Nanobody mutations against a DUF6894 domain-containing protein

The target is a DUF6894 domain-containing protein from Sphingomonadales: MMPAFYFHLRGDEYHVPDLTGQEWPDEMEARREAERLAAELVDTARLAGGLPRGGTIEVLDADQRPILTLPLQSGERK

The starting nanobody, numbered sequentially like the target, is: QVQLQESGGGLVQAGGSLRLSCTYSGQTSSIFFLGWFRQAPGKERETVATINAFGGGTQYADAVKGRFTISRDNAKDTVYLEMNSLKPEDTAVYYCASLVITSVRNRTTNWGQGTQVTVSS

The predicted pose of the binder on its target:
């Protein structure tokens, strides 16, 4: 049975919770997934000039313990 | 999913003004951005203006700064593009689009069908 990790998208003015979670073998693999999701989010938001400021992916384990907070690249264009 | 419907396109003389409207419906609480995009014949689709759904911050393509204004009316679920000092090079099909994010893994861009804007000299 692999541990579950929860990947929440959070910003200064928004919060998109991960209610489902994903199973990964360990924290290293969960971090790798967070990095992949961050890259995809940034890429998706490029058309809009980037994500709103202050965005992070916050990874928690099944006990609600914080594993990492991964800042998203601010993409506001000038 | 978000459905978008543009209106307000048409034929206008150079130097004139036009207001585009886009009504949206569906999962509107999950919209992160709304925007206007355009595609002229033989060219790639390009961003015209965007507005974020949280603080209302806007961004504009250099070619339209000072002439176009994007705005949103939350009560009417509508985003507008006010186009002033129109030029023939603004001629294009204009699309409204939304970026919806419901989870870190579920991100969808929804597009309207487009409205034609033609600027004659």
């Amino acid at each position: 049975m692999m541990p579950a990790f929860y990947f929440h998208l959070r910003g200064d003015e928004y919060h998109v919770p991960d209610l489902t979670g994903q199973e990964w073998p360990d924290e290293m693999e969960a971090r790798r997934e967070a990095e992949r999701l961050a890259a995809e989010l940034v890429d998706t938001a490029r058309l809009a000039g980037g994500l709103p400021r202050g965005g992070t992916i916050e990874v928690l384990d099944a006990d609600q313990r914080p594993i990492l907070t991964l800042p998203l690249q601010s993409g506001e264009r000038k | 999913q978000v459905q978008l419907q543009e209106s307000g396109g048409g034929l206008v003389q150079a130097g004139g003004s036009l207001r585009l409207s886009c009504t949206y419906s569906g999962q509107t609480s999950s919209i992160f951005f709304l925007g206007w995009f355009r595609q002229a014949p033989g060219k790639e689709r390009e961003t015209v203006a965007t507005i974020n759904a949280f603080g209302g911050g806007t961004q504009y393509a250099d070619a339209v700064k000072g002439r176009f204004t994007i705005s949103r009316d939350n009560a009417k679920d509508t985003v507008y593009l006010e186009m002033n000092s129109l030029k023939p090079e603004d001629t294009a099909v204009y699309y409204c689009a939304s970026l919806v994010i419901t989870s870190v893994r579920n991100r969808t861009t929804n597009w309207g069908q487009g409205t034609q804007v033609t600027v004659s000299s």

All structures and changes in binding here come from computation, not experiment.

Trial 1 makes the nanobody mutations F54->G and G55->T in CDR2. F54 packs against the target's E13, Y14 and P52, and the G55 backbone hydrogen-bonds to E13. Predicted binding is much weaker, so the starting design remains the baseline. T55 rests against E13, but G54 has no lasting contact. Losing the ring is a likely cause, though the two mutations cannot be separated here.

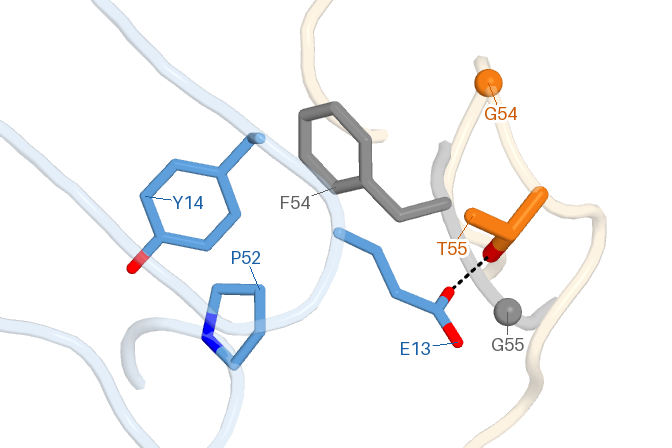
F54->G and G55->T beside target E13, Y14 and P52, with old side chains gray, new ones orange and target residues blue. In every panel, a dashed line is a polar contact in that particular model; the text follows the consensus of the predictions, so the two can differ.

Trial 2 tries R107->P in CDR3. The arginine forms a salt bridge with target E40, lies against L41 and T44, and hydrogen-bonds to T44. Predicted binding is essentially unchanged, and the baseline stays. Proline keeps the L41 and T44 packing without either polar bond, which suggests that this helix can be covered without a charged partner.

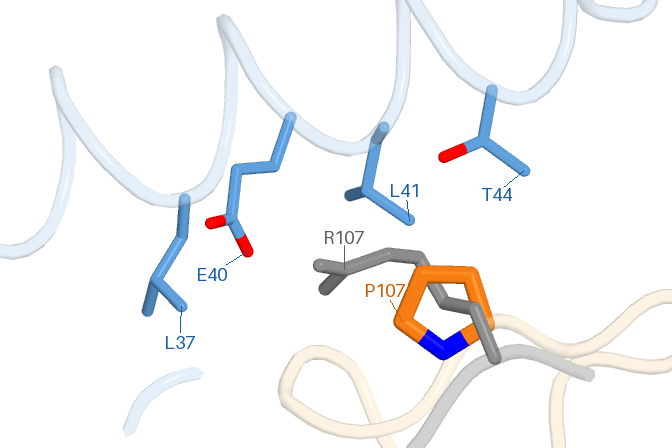
R107->P with target L37, E40, L41 and T44.

Trial 3 is R105->Y, replacing a CDR3 arginine that pairs with the charge of target D18 and hydrogen-bonds to Q22. The modelled interface holds about level, so the mutation is not kept. Tyrosine hydrogen-bonds to D18 and lies against D18, Q22 and L37, perhaps making up in packing what it loses in charge.

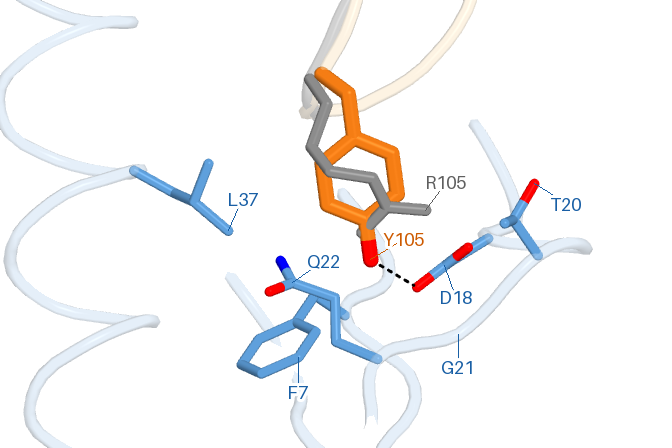
R105->Y with target F7, D18, T20, G21, Q22 and L37.

In trial 4, I101->L changes a CDR3 residue that only grazes target L9, V16, L41 and L51. The variant is expected to be a weaker binder and is dropped. Leucine settles against L41, while the nanobody's F32 loses target V16. Isoleucine's branching may fit better among these nonpolar neighbors.

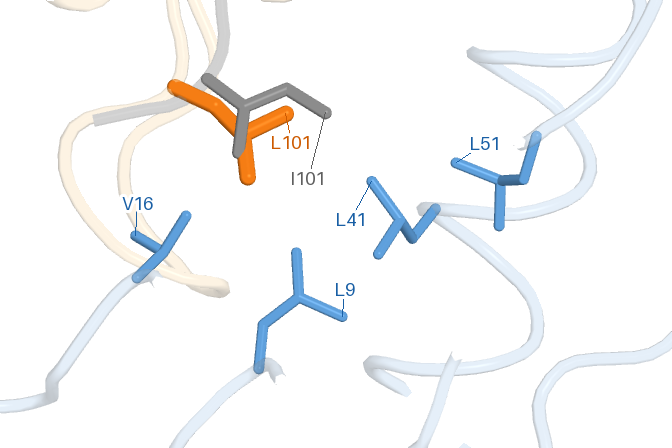
I101->L with target L9, V16, L41 and L51.

Trial 5 combines L99->K and R107->G in CDR3. L99 sits against target T44 and A45, and R107 engages E40, L41 and T44. The modelled interface deteriorates sharply, and the baseline stands. No reliable binding arrangement emerges, so there are no new contacts to read. Burying a lysine charge or stripping position 107 of its side chain could each be costly.

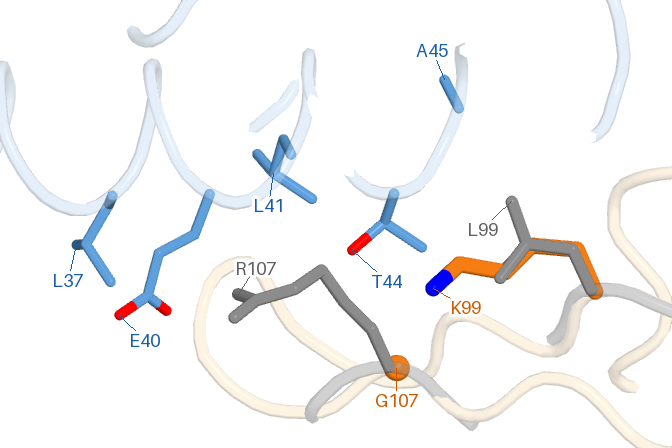
L99->K and R107->G with target L37, E40, L41, T44 and A45.

Trial 6 changes CDR2 with T50->L and Q59->H. T50 touches target A48 and hydrogen-bonds to its backbone, while Q59 rests on G49. Predicted binding is far weaker, and both are discarded. L50 still meets A48 but has no hydroxyl for the hydrogen bond, and H59 merely brushes A48. Either loss might loosen the hold on this helix end.

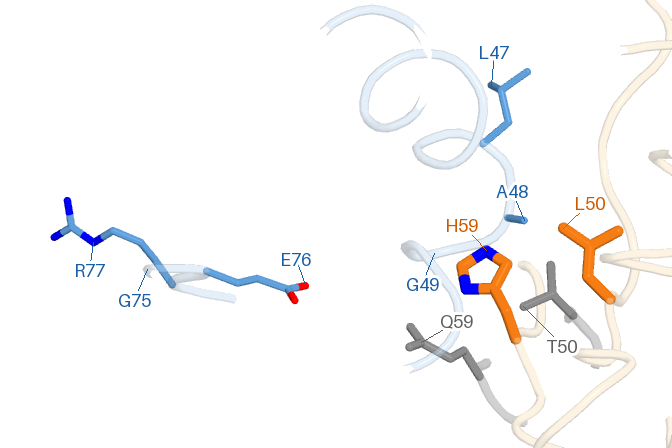
T50->L and Q59->H with target L47, A48, G49, G75, E76 and R77.

Trial 7 brings together F32->G in CDR1, F54->R in CDR2 and V104->R in CDR3. On the target, F32 covers L9, Y14 and V16, F54 covers E13, Y14 and P52, and V104 covers F7, L9 and L37. The result is expected to be a much weaker binder and is set aside. The model cannot place it with confidence. Removing so much hydrophobic packing is a plausible reason, with no single mutation identifiable as the cause.

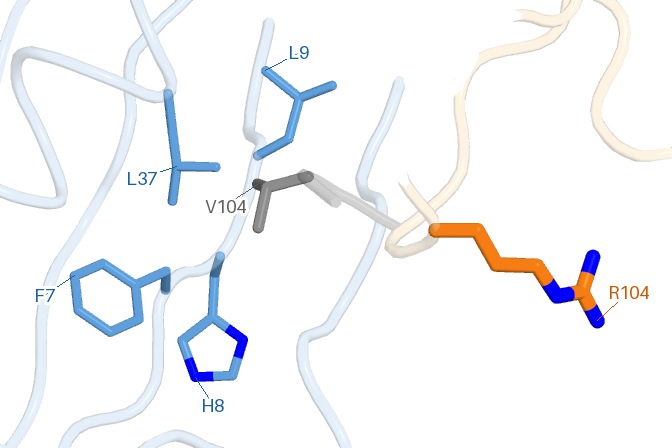
V104->R with target F7, H8, L9 and L37, the variant overlaid on the earlier design's pose.

Trial 8 joins F33->Y in CDR1 with R105->Y and R107->P. F33 lies against target A48, G50, L51 and P52, and the arginines form their salt bridges to D18 and E40. The modelled interface improves, making this the new baseline. Y33 retains the ring's packing and adds a hydrogen bond to the G50 backbone. Y105 reaches F7 as well as D18, Q22 and L37, and P107 sits on L41 and T44. The CDR3 mutations were each neutral alone, which hints at the new hydroxyl on Y33, but the gain could depend on the combination.

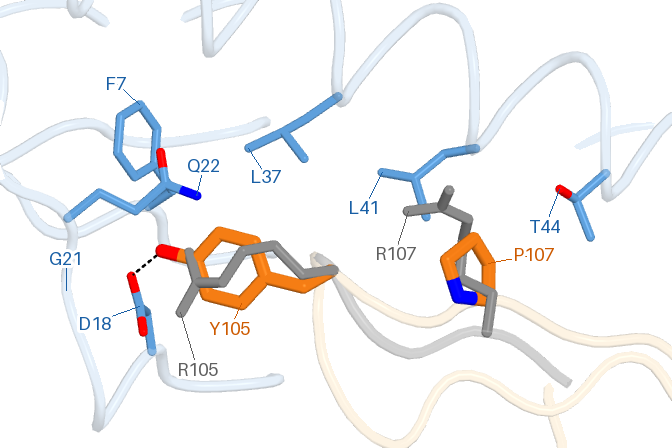
R105->Y and R107->P with target F7, D18, G21, Q22, L37, L41 and T44.

Trial 9 tests Q59->R. In the current baseline, this glutamine has no persistent contact with the target. Predicted binding is stronger, and R59 is carried forward. The arginine lies against target G49, so its extra length probably helps it bridge the gap.

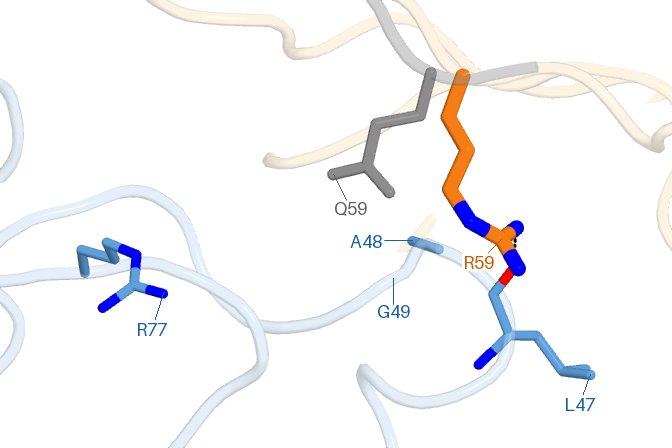
Q59->R with target L47, A48, G49 and R77.

Trial 10 makes F54->R alone, replacing the ring that rests on target E13, Y14 and P52. This is expected to be a far weaker binder, so F54 stays. Arginine touches only E13. Even beside a glutamate, a positive charge seems a poor exchange for aromatic packing on Y14 and P52.

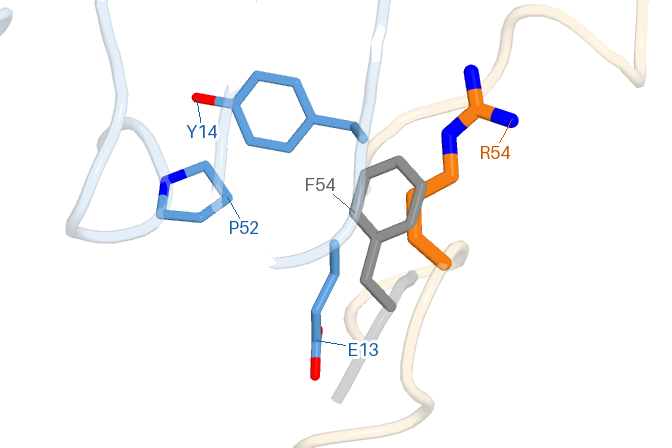
F54->R with target E13, Y14 and P52.

Trial 11 pairs G55->N with T102->S in CDR3. G55 hydrogen-bonds to target E13 through its backbone, and T102 lightly touches V16. The variant is expected to be a stronger binder and becomes the baseline. N55 both hydrogen-bonds to E13 and packs against it, while S102 remains marginal at V16. The contacts point toward asparagine, whose amide suits a carboxylate, but neither mutation is tested alone.

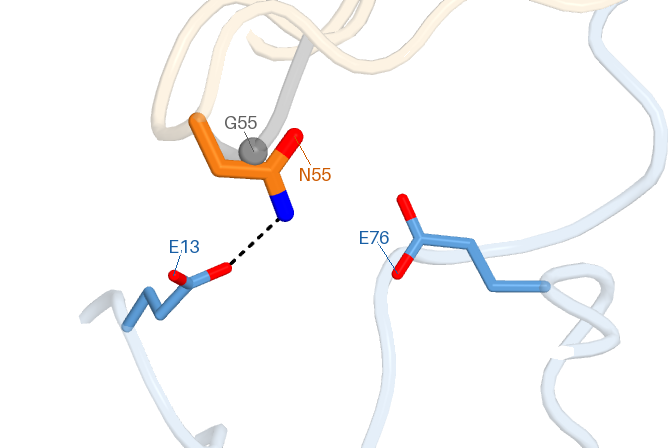
G55->N with target E13 and E76.

Trial 12 introduces F54->Y and S103->I. F54 has its usual contacts with target E13, Y14 and P52, and S103 in CDR3 just skims V16. Predicted binding is much weaker, and the baseline is retained. No trustworthy pose is available to explain it, and either the added hydroxyl or the bulkier isoleucine might be responsible.

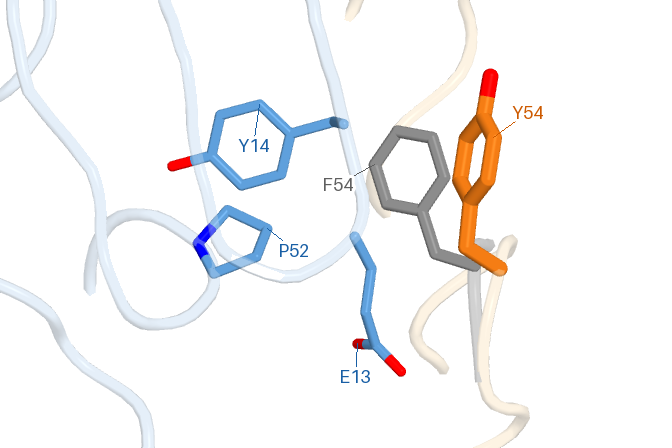
F54->Y with target E13, Y14 and P52, the variant overlaid on the earlier design's pose.

Trial 13 makes T108->Q at a CDR3 position that hardly reaches target T44. The modelled interface is about as good as before, and T108 stays. Glutamine makes similarly faint contact, as might be expected at the rim of the site.

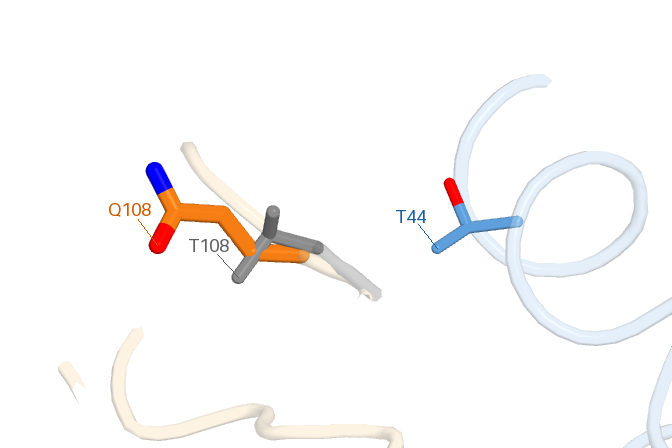
T108->Q with target T44.

Trial 14 is the reversal Y105->R. The tyrosine lies against target F7, D18, Q22 and L37 and hydrogen-bonds to D18. Predicted binding scarcely moves, so Y105 remains. Arginine restores the D18 salt bridge and Q22 hydrogen bond and touches L37. As in trial 3, this mixed polar and nonpolar patch appears to accept either residue.

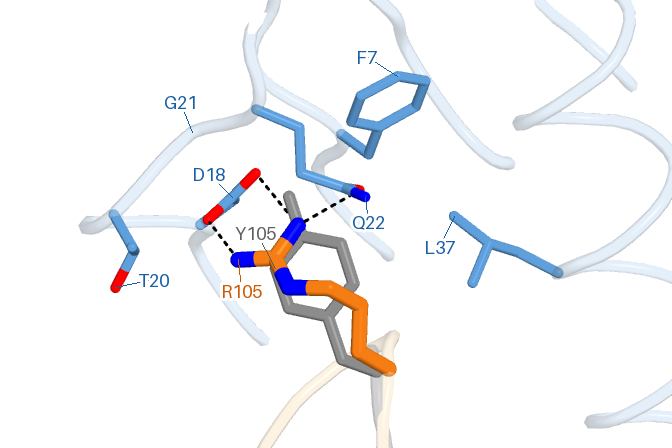
Y105->R with target F7, D18, T20, G21, Q22 and L37.

Trial 15 reverses both R59->Q and P107->R. In this baseline, R59 hydrogen-bonds to the backbone of target G75, and P107 packs against E40, L41 and T44. The modelled interface deteriorates greatly, and neither reversal is adopted. R107 regains its E40 salt bridge, but Q59 only grazes A48. The nanobody's Y33 and N52 also lose hydrogen bonds to target E76, and Y105 loses F7. Trials 2 and 9 make position 59 the likelier cause, perhaps because its arginine helps hold the target's tail, though this trial does not isolate it.

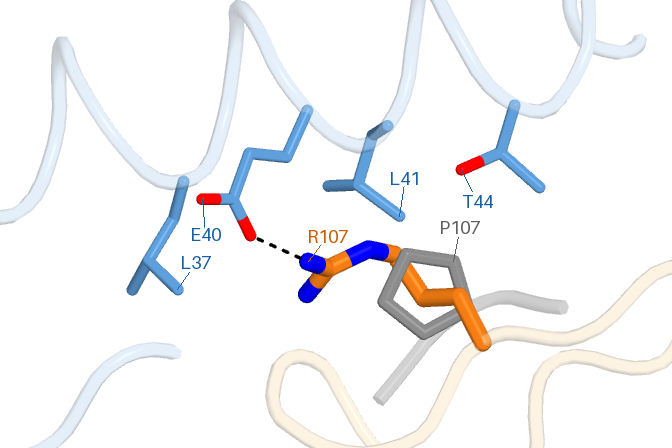
P107->R with target L37, E40, L41 and T44.

Trial 16 combines F32->A and F54->Y. F32 now contacts target L9, Y14, V16 and P52, sharing Y14 and P52 with F54, which also meets E13. Predicted binding is far weaker, leaving the baseline in place. A32 makes no stable contact, Y54 keeps only Y14 and P52, and the nanobody's Y33 loses A48 and E76. The space left by the missing ring probably matters, although Y54 may contribute too.

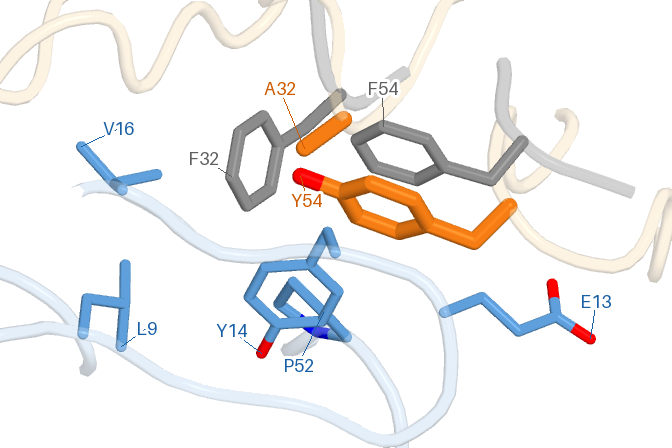
F32->A and F54->Y with target L9, E13, Y14, V16 and P52.

Trial 17 tries F32->V, changing only the ring that spans target L9, Y14, V16 and P52. The modelled interface deteriorates severely, so F32 is retained. Valine reaches only P52. Other nanobody residues pick up some packing, including I101 on target V16, but Y33 and N52 lose their bonds to E76. Being hydrophobic is apparently not enough here without the ring's size.

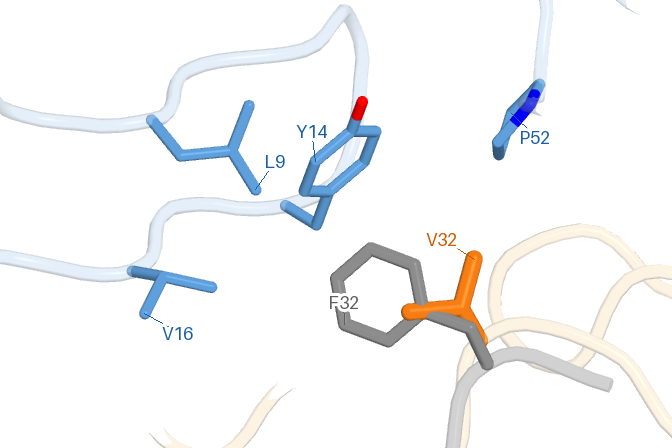
F32->V with target L9, Y14, V16 and P52.

The best design is the one from trial 11, carrying F33->Y, G55->N, Q59->R, T102->S, R105->Y and R107->P. It has a confidently modelled interface and is expected to be a much stronger binder than the starting nanobody.

Its sequence is: QVQLQESGGGLVQAGGSLRLSCTYSGQTSSIFYLGWFRQAPGKERETVATINAFNGGTRYADAVKGRFTISRDNAKDTVYLEMNSLKPEDTAVYYCASLVISSVYNPTTNWGQGTQVTVSS

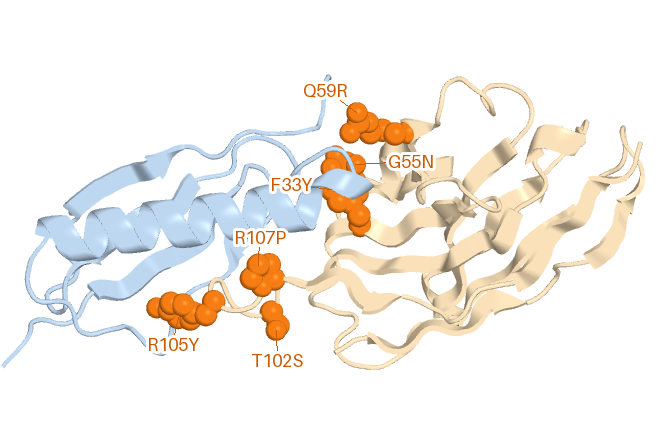
The final complex, with the target pale blue, the nanobody pale orange and side chains that differ from the start as orange spheres.

Against this target, the predictions favor phenylalanines at nanobody positions 32 and 54, covering the target's L9, Y14, V16 and P52. Each has the support of a single substitution with much weaker predicted binding. Isoleucine is preferred over leucine at 101, beside target L9 and L41. Nanobody L99 and V104 provide further nonpolar packing, though they were changed only alongside other residues, and framework F37, T47 and W111 meet target L47.

Around that core, the predictions favor arginine at 59, reaching toward target G49 and G75. With less certain individual credit, they also favor tyrosine at 33, which joins N52 in bonding to target E76, and asparagine at 55, facing target E13. There is more freedom at 105 (tyrosine or arginine), 107 (proline or arginine, when changed alone) and 108 (threonine or glutamine), and the salt bridges to target D18 and E40 appear optional. The main things to avoid are shrinking F32, trading F54 for arginine or glycine, and giving up hydrophobic packing for charge.